Scientist: The target is the YdhG-like domain-containing protein: MAGAQDPEAVLAAIALWPEPDRSLALRLHALVQEAAPHLTLRLWYGMPAYALKGKVVCFFQPAHRFKTRYATLGFTDQARLDQGRMWPVAFALKDLGLEEEAQVQALLRRAVG

The starting antibody Fv, numbered sequentially along each chain, is: VH: QVQLQESGPGLVKPSETLSLTCTVSGFSISDYDLHWVRQAPGKGLEWLGVIVSAGLAYYNTPFTSRLTISVDTSKNQFSLKLSSVTAADTAVYYCARDSDEAFDHWGQGTLVTVSS VL: EIVLTQSPDFQSVTPKEKVTITCRASQSVSSYLHWYQQKPDQSPKLLIKHASTLESGIPSRFSGSGSGTDFTLTINSLEAEDAATYYCQQSYILPLTFGQGTKLEIK

Every structure and binding outcome here comes from prediction, not measurement.

What does heavy-chain V50L + light-chain Y32R do to affinity for the target?

Colleague: It reduces predicted affinity, so the starting antibody remains the working design. Heavy-chain position 50 only grazes target Y45 with either side chain. At light-chain 32, arginine still rests against target A4 and L43, and the hydrogen bond moves from the backbone of A4 to that of L43. However, it brings a positive charge close to target R42, and that repulsion may contribute to the loss.

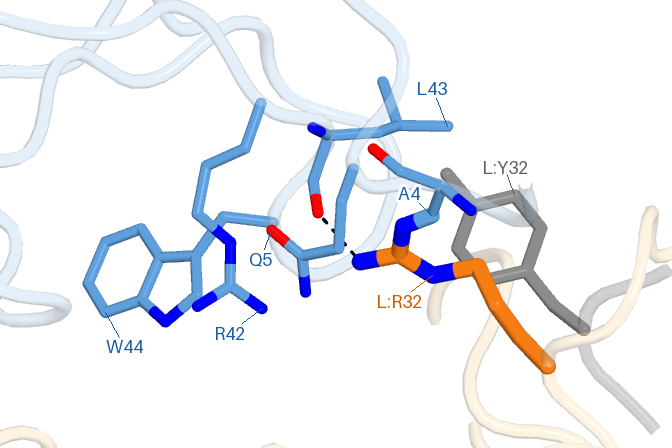
Light-chain Y32R, with the old side chain in gray, the new one in orange, and target residues including A4, R42 and L43 in blue. Only one of the repeated predictions is pictured each time, with dashes for its possible hydrogen bonds; the text goes by what most predictions agree on, which may be fewer bonds.

Scientist: Is heavy-chain S53G+F103I likely to hurt the interaction?

Colleague: Yes, it is predicted to hurt, and neither substitution is kept. Heavy-chain S53 lies against target D77, whereas glycine, with no side chain, hardly reaches it. Heavy-chain 103 has no stable target contact before or after, so any effect there is presumably indirect. Heavy-chain H35 also loses its packing against target Y45.

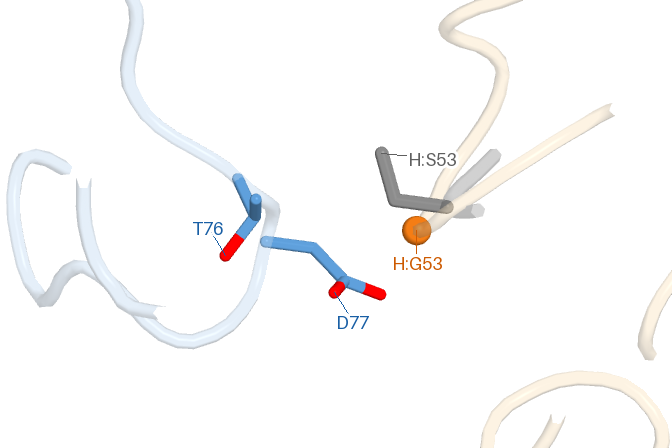
Heavy-chain S53G beside target T76 and D77.

Scientist: Would swapping the working design for heavy-chain E101V + light-chain Y32S+L94F improve binding?

Colleague: No, the prediction is a large setback. Heavy-chain E101 forms a salt bridge with target R42 and a hydrogen bond to the Y45 backbone. Valine sits against target W44 and Y45, but its side chain can make neither polar link. The small light-chain S32 largely gives up tyrosine's hold on target A4 and L43, while light-chain F94 keeps target Y45 and adds F66. The losses appear to outweigh the added packing.

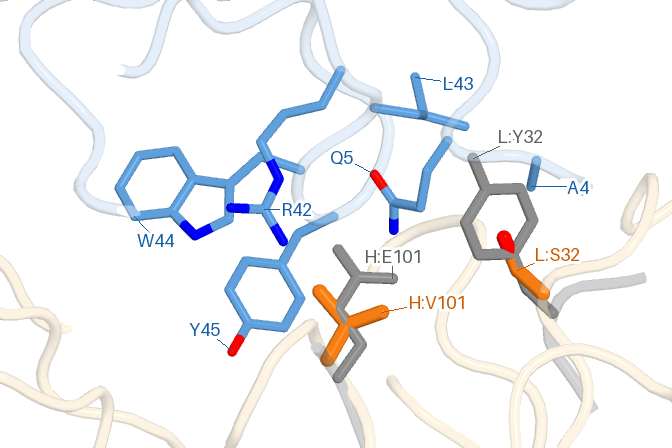
Heavy-chain E101V and light-chain Y32S with target A4, R42, L43, W44 and Y45.

Scientist: Is heavy-chain D33N+S53G likely to be harmful to binding?

Colleague: Yes, it is expected to be very harmful. In the working design, heavy-chain D33 hydrogen-bonds to target W44 and Y45, and heavy-chain S53 touches target D77. Asparagine replaces an accepting oxygen with a donor group, which could upset those bonds. This candidate has no reliable bound structure, though, so its contacts are unknown.

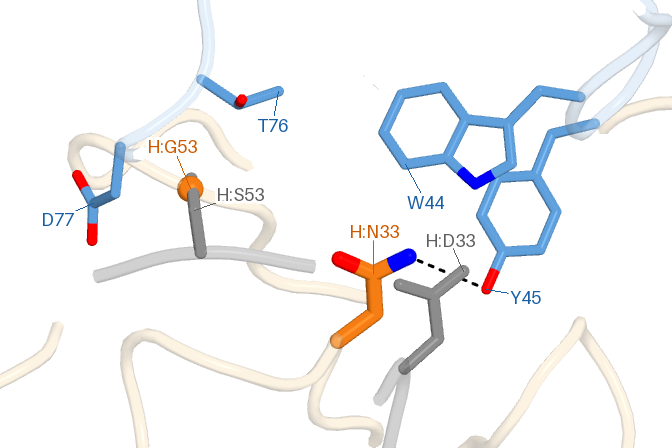
Heavy-chain D33N+S53G with target W44, Y45, T76 and D77.

Scientist: What happens to affinity with heavy-chain D31E + light-chain I93K?

Colleague: Predicted affinity drops sharply. Beforehand, heavy-chain D31 pairs with the charge of target K55, and light-chain I93 leans on target R65. Glutamate keeps the charge but lengthens the reach, and lysine could be repelled by R65. These are only possibilities, because the new complex is too uncertain to interpret.

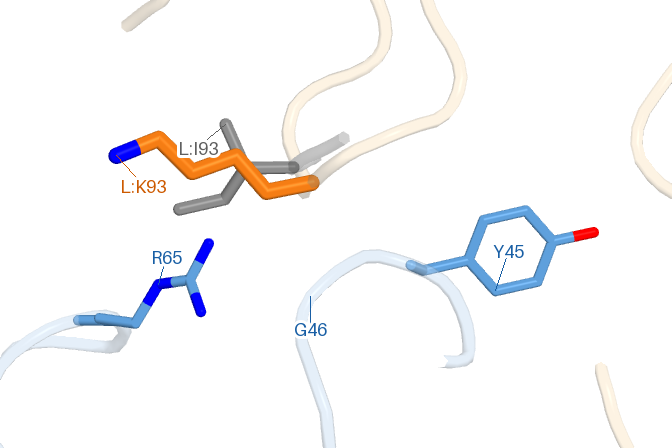
Light-chain I93K with target Y45, G46 and R65.

Scientist: Would heavy-chain D33P+S53F+E101T hurt the interaction?

Colleague: Yes, badly, according to the prediction. Heavy-chain P33 touches target W44 but lacks aspartate's hydrogen bonds to W44 and Y45. Heavy-chain T101 lies against those same rings, without the salt bridge to target R42 or the bond to the Y45 backbone. Heavy-chain F53 meets target F59 and T76 in place of D77. Extra packing again seems a poor exchange for these polar links.

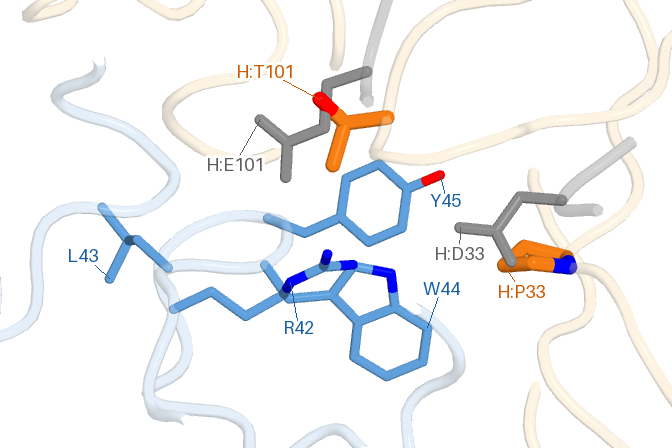
Heavy-chain D33P+E101T with target R42, L43, W44 and Y45.

Scientist: Would heavy-chain Y58V+E101D + light-chain S31R improve on the working design?

Colleague: No, it is a major computed setback. Valine at heavy-chain 58 loses tyrosine's contact with target M47 and its hydrogen bond to Q61, and heavy-chain L56 comes away from target F59. Heavy-chain D101 retains the bridge to target R42, but bonds to Q5 instead of the Y45 backbone. Light-chain 31 only skims the target either way. Preserving the salt bridge apparently cannot cover the other changes.

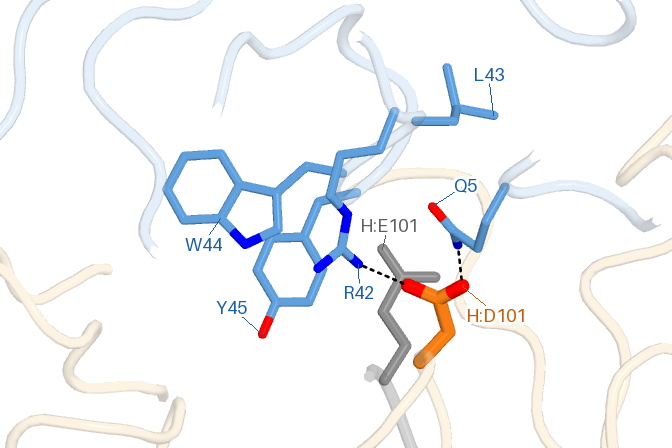
Heavy-chain E101D with target Q5, R42 and Y45.

Scientist: Is heavy-chain D31Y + light-chain H50Y likely to do harm?

Colleague: Yes, modelled binding is far weaker. Tyrosine removes the charge that heavy-chain D31 offers target K55, and puts a larger ring at light-chain 50, where histidine just brushes target Q5. Either could matter, but the antibody cannot be placed with confidence, so the cause stays open.

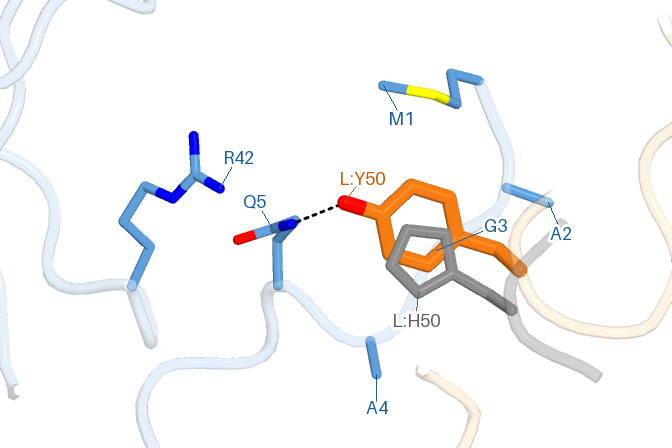
Light-chain H50Y with target A4, Q5 and R42.

Scientist: How does heavy-chain S53F + light-chain I93Y affect affinity?

Colleague: It greatly lowers predicted affinity. Heavy-chain S53 normally sits against target D77, and light-chain I93 against target R65. Two bulky rings might crowd the interface, but there is no trustworthy binding arrangement to confirm that.

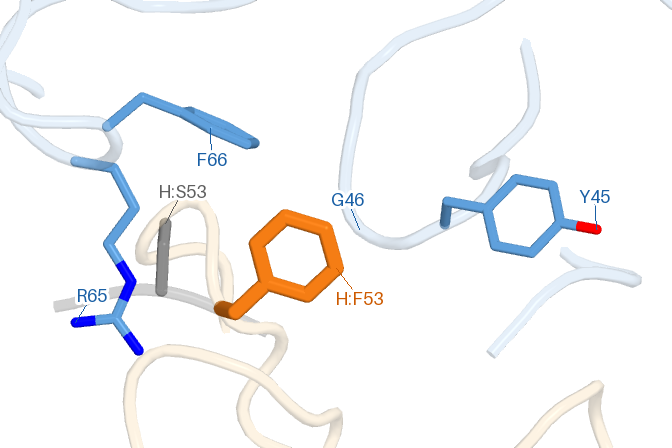
Heavy-chain S53F, with the old binder laid onto the new pose and target Y45, G46, R65 and F66 drawn.

Scientist: Is heavy-chain D98L + light-chain H50R likely to hurt the interaction?

Colleague: No, it is predicted to help, and this candidate becomes the working design. Heavy-chain 98 trades a hydrogen bond to target Y45 for nonpolar packing against it. Heavy-chain D33 and H35 already offer that tyrosine polar partners, so leucine may cover it without the cost of burying another charge. Light-chain 50 goes from grazing target Q5 to no stable contact. Elsewhere, heavy-chain S53 exchanges packing on target D77 for a bond to its backbone, and heavy-chain E101 gains a hydrogen bond to target Q5. Neither substitution can take the credit alone.

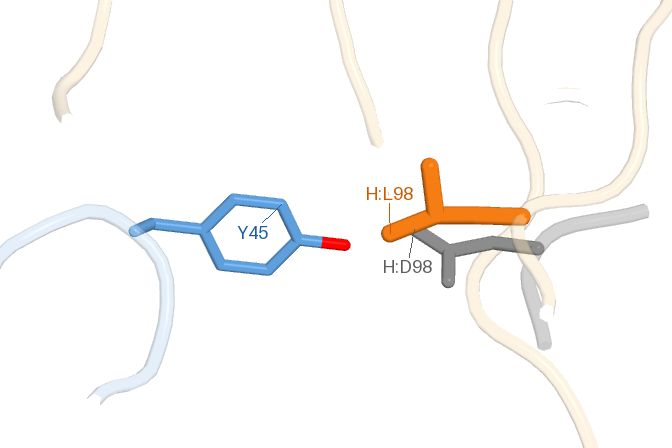
Heavy-chain D98L beside target Y45.

Scientist: Would adding heavy-chain S53Y + light-chain S91T+Y92R improve that working design?

Colleague: No, it is a predicted setback. Light-chain R92 keeps the backbone-to-backbone hydrogen bond with target G46 but loses the ring's packing against target L43. Heavy-chain Y53 only skims target T76 and D77, where serine makes close contact and a hydrogen bond. Light-chain 91 has no steady contact in either form, so the other two sites offer the likelier explanation.

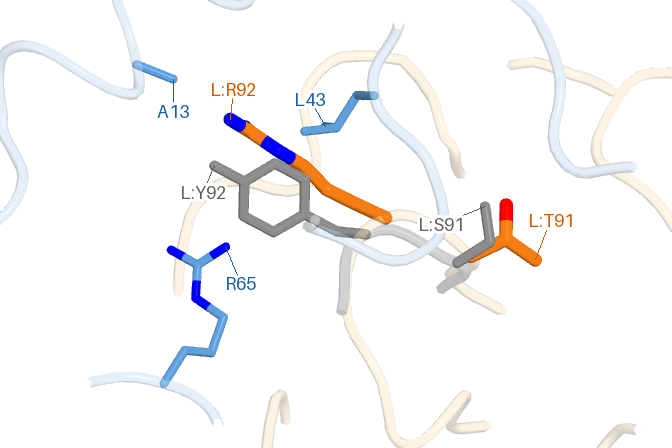
Light-chain S91T+Y92R with target A13, L43 and R65.

Scientist: Is heavy-chain S30R+Y58F + light-chain L94F likely to be harmful?

Colleague: No, it is expected to be beneficial, and all three substitutions join the working design. Heavy-chain S30 hardly reaches target K55, whereas R30 makes a backbone hydrogen bond with it and a salt bridge with target D77. Light-chain F94 extends leucine's contact with target Y45 to include F66, a plausible fit among aromatic rings. Heavy-chain F58 gives up the bond to target Q61 and most of its packing on M47 and F66. The gains seem to outweigh that, although L94F also appears in an earlier losing candidate and its own effect is not isolated.

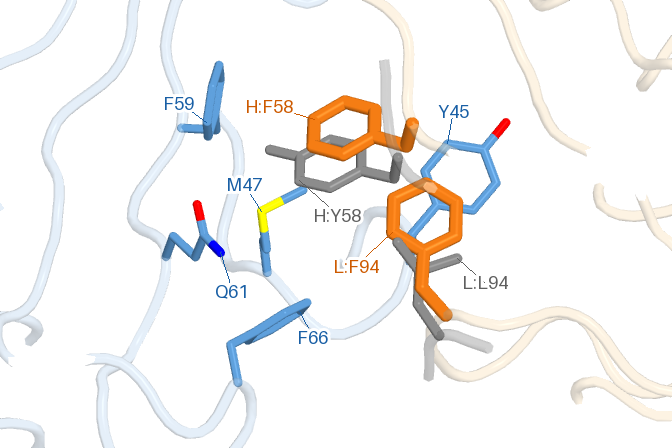
Heavy-chain Y58F and light-chain L94F with target Y45, M47, Q61 and F66.

Scientist: What does heavy-chain S53D+L56I + light-chain Y92N do to affinity?

Colleague: It cuts computed affinity severely. Light-chain Y92 lies against target L43 and R65 and hydrogen-bonds to G46 and R65, while asparagine retains only glancing contact. Heavy-chain D53 loses contact with target D77, perhaps through charge repulsion, and heavy-chain I56 keeps target F59 and T76. The antibody also shifts, losing the bridge from heavy-chain E101 to target R42 and the bond from heavy-chain D33 to target W44.

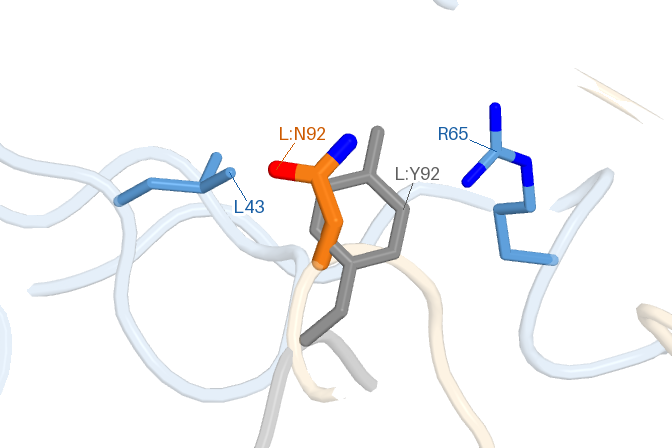
Light-chain Y92N with target L43 and R65.

Scientist: Is heavy-chain Y32P + light-chain Y92V likely to weaken the interaction?

Colleague: Yes, the predicted weakening is large. Heavy-chain Y32 has no stable target contact, but proline could distort its loop. Valine at light-chain 92 lacks the ring and hydroxyl available to target L43 and R65. With no dependable structure for this complex, both explanations remain tentative.

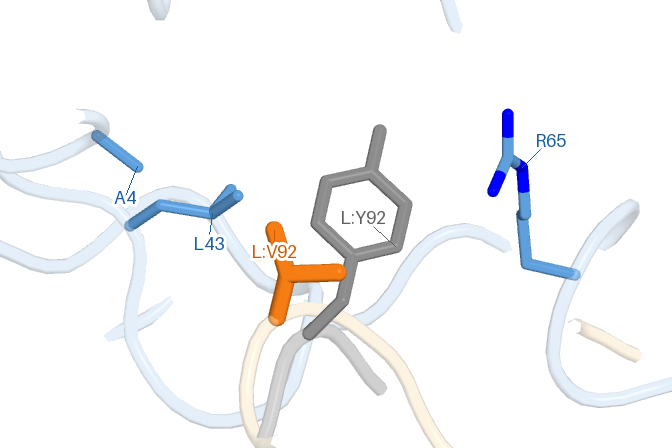
Light-chain Y92V with target A4, L43 and R65.

Scientist: Would switching to heavy-chain R30K + light-chain Y32K+F94W be an improvement?

Colleague: No, it is a steep step back in modelled binding. The substitutions alter heavy-chain R30's bridge to target D77, light-chain Y32's contact with target L43, and light-chain F94's seat against target Y45 and F66. Light-chain K32 might be repelled by target R42, and tryptophan might be too large, but the new placement is too doubtful to tell.

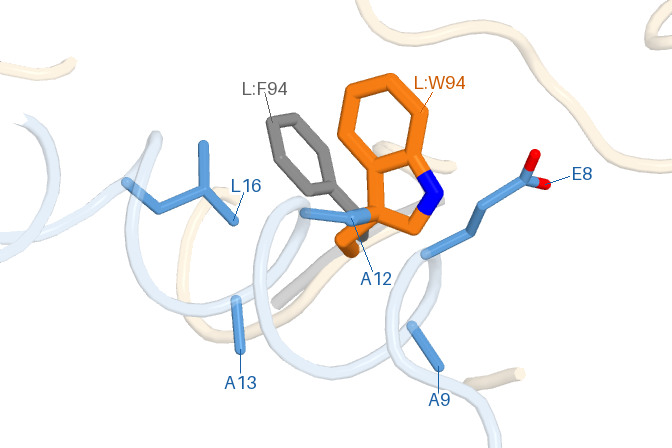
Light-chain F94W, with the old binder laid onto the new pose and target E8, A9, A12, A13 and L16 drawn.

Scientist: Would heavy-chain D31N + light-chain L96F harm binding?

Colleague: Yes, the expected harm is severe. In the working design, heavy-chain D31 only brushes target K55, while light-chain L96 rests on target Y45. A larger ring might overcrowd that tyrosine, and asparagine removes a negative charge near K55. The prediction yields no convincing complex to distinguish these ideas.

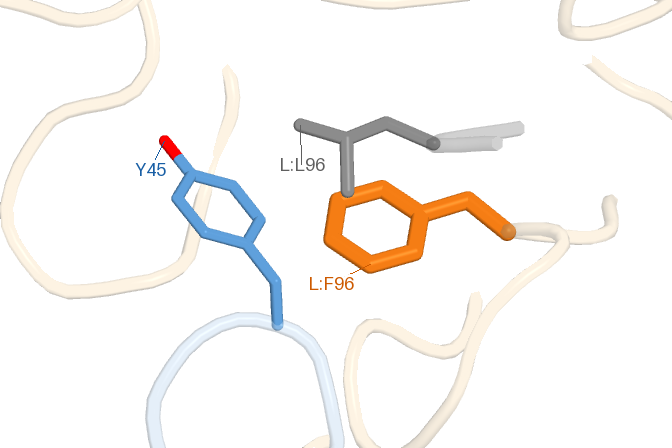
Light-chain L96F with target Y45.

Scientist: How does affinity respond to heavy-chain L98W + light-chain R50K?

Colleague: It is predicted to fall a long way. Tryptophan at heavy-chain 98 contacts target Y45 as leucine does, and light-chain 50 has no stable contact with either residue. Light-chain I93 loses its packing on target Y45, but the contacts do not explain so large a drop.

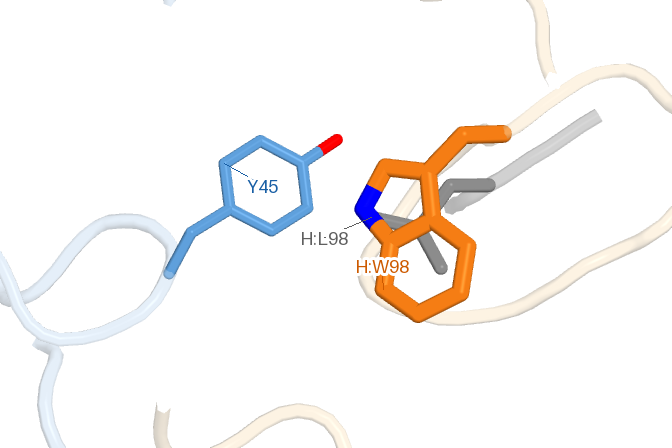
Heavy-chain L98W beside target Y45.

Scientist: Is light-chain S91M+Y92E+I93L likely to hurt the interaction?

Colleague: Yes, it is predicted to hurt greatly. Light-chain E92 keeps only the backbone bond to target G46, losing L43 and R65. Light-chain L93 still meets target R65 but no longer Y45 or G46, and light-chain 91 remains at the fringe of target Y45. Light-chain Y32 also lets go of target L43. The backbone bond seems insufficient without the packing around it.

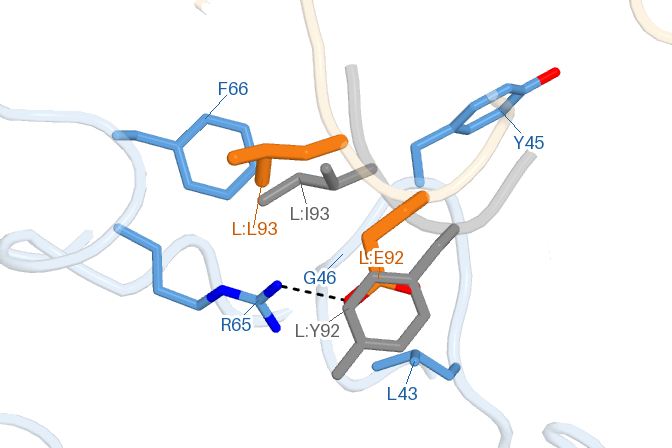
Light-chain Y92E+I93L with target L43, Y45, G46, R65 and F66.

Scientist: Which design comes out best overall?

Colleague: The one carrying heavy-chain S30R+Y58F+D98L and light-chain H50R+L94F. It is predicted to bind far better than the starting antibody, and its interface is modelled with confidence. Its sequence is: VH: QVQLQESGPGLVKPSETLSLTCTVSGFSIRDYDLHWVRQAPGKGLEWLGVIVSAGLAFYNTPFTSRLTISVDTSKNQFSLKLSSVTAADTAVYYCARLSDEAFDHWGQGTLVTVSS VL: EIVLTQSPDFQSVTPKEKVTITCRASQSVSSYLHWYQQKPDQSPKLLIKRASTLESGIPSRFSGSGSGTDFTLTINSLEAEDAATYYCQQSYIFPLTFGQGTKLEIK

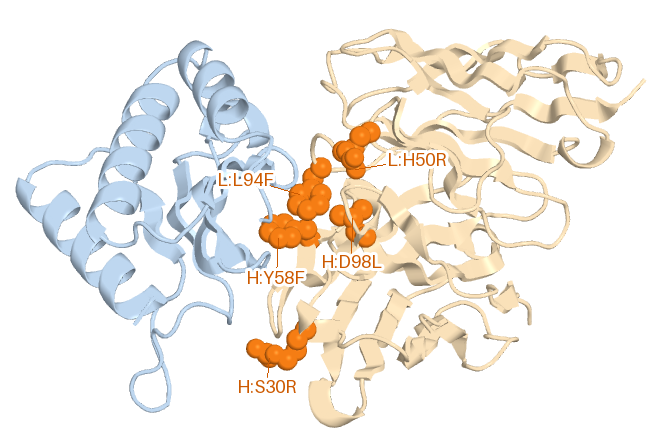
The whole final complex, with the target in pale blue, the binder in pale orange and the side chains that differ from the start as orange spheres.

Scientist: What does this target want from a binder?

Colleague: The predictions favor surrounding target Y45 with both polar and nonpolar partners. Heavy-chain D33 and H35 supply hydrogen bonds, while heavy-chain L98 and light-chain I93, F94 and L96 supply hydrophobic packing, with F94 also reaching target F66. The neighboring target W44 takes a hydrogen bond from heavy-chain D33 and packing from heavy-chain V52.

Around that center, they favor complementary charges: heavy-chain E101 opposite target R42, and heavy-chain R30 opposite target D77. They also favor tyrosines at light-chain 32 and 92 to cover target L43, the latter engaging G46 and R65 as well, and a small serine at heavy-chain 53 beside target D77.

They lean against putting like charges near target R42, R65 or D77, trading away the polar links of heavy-chain D33 and E101, replacing light-chain Y92, or further enlarging heavy-chain L98 or light-chain F94 and L96. Because every candidate combines substitutions, these preferences are inferred from groups of changes. Together they point to a snug fit around target Y45, with matched charges on either side.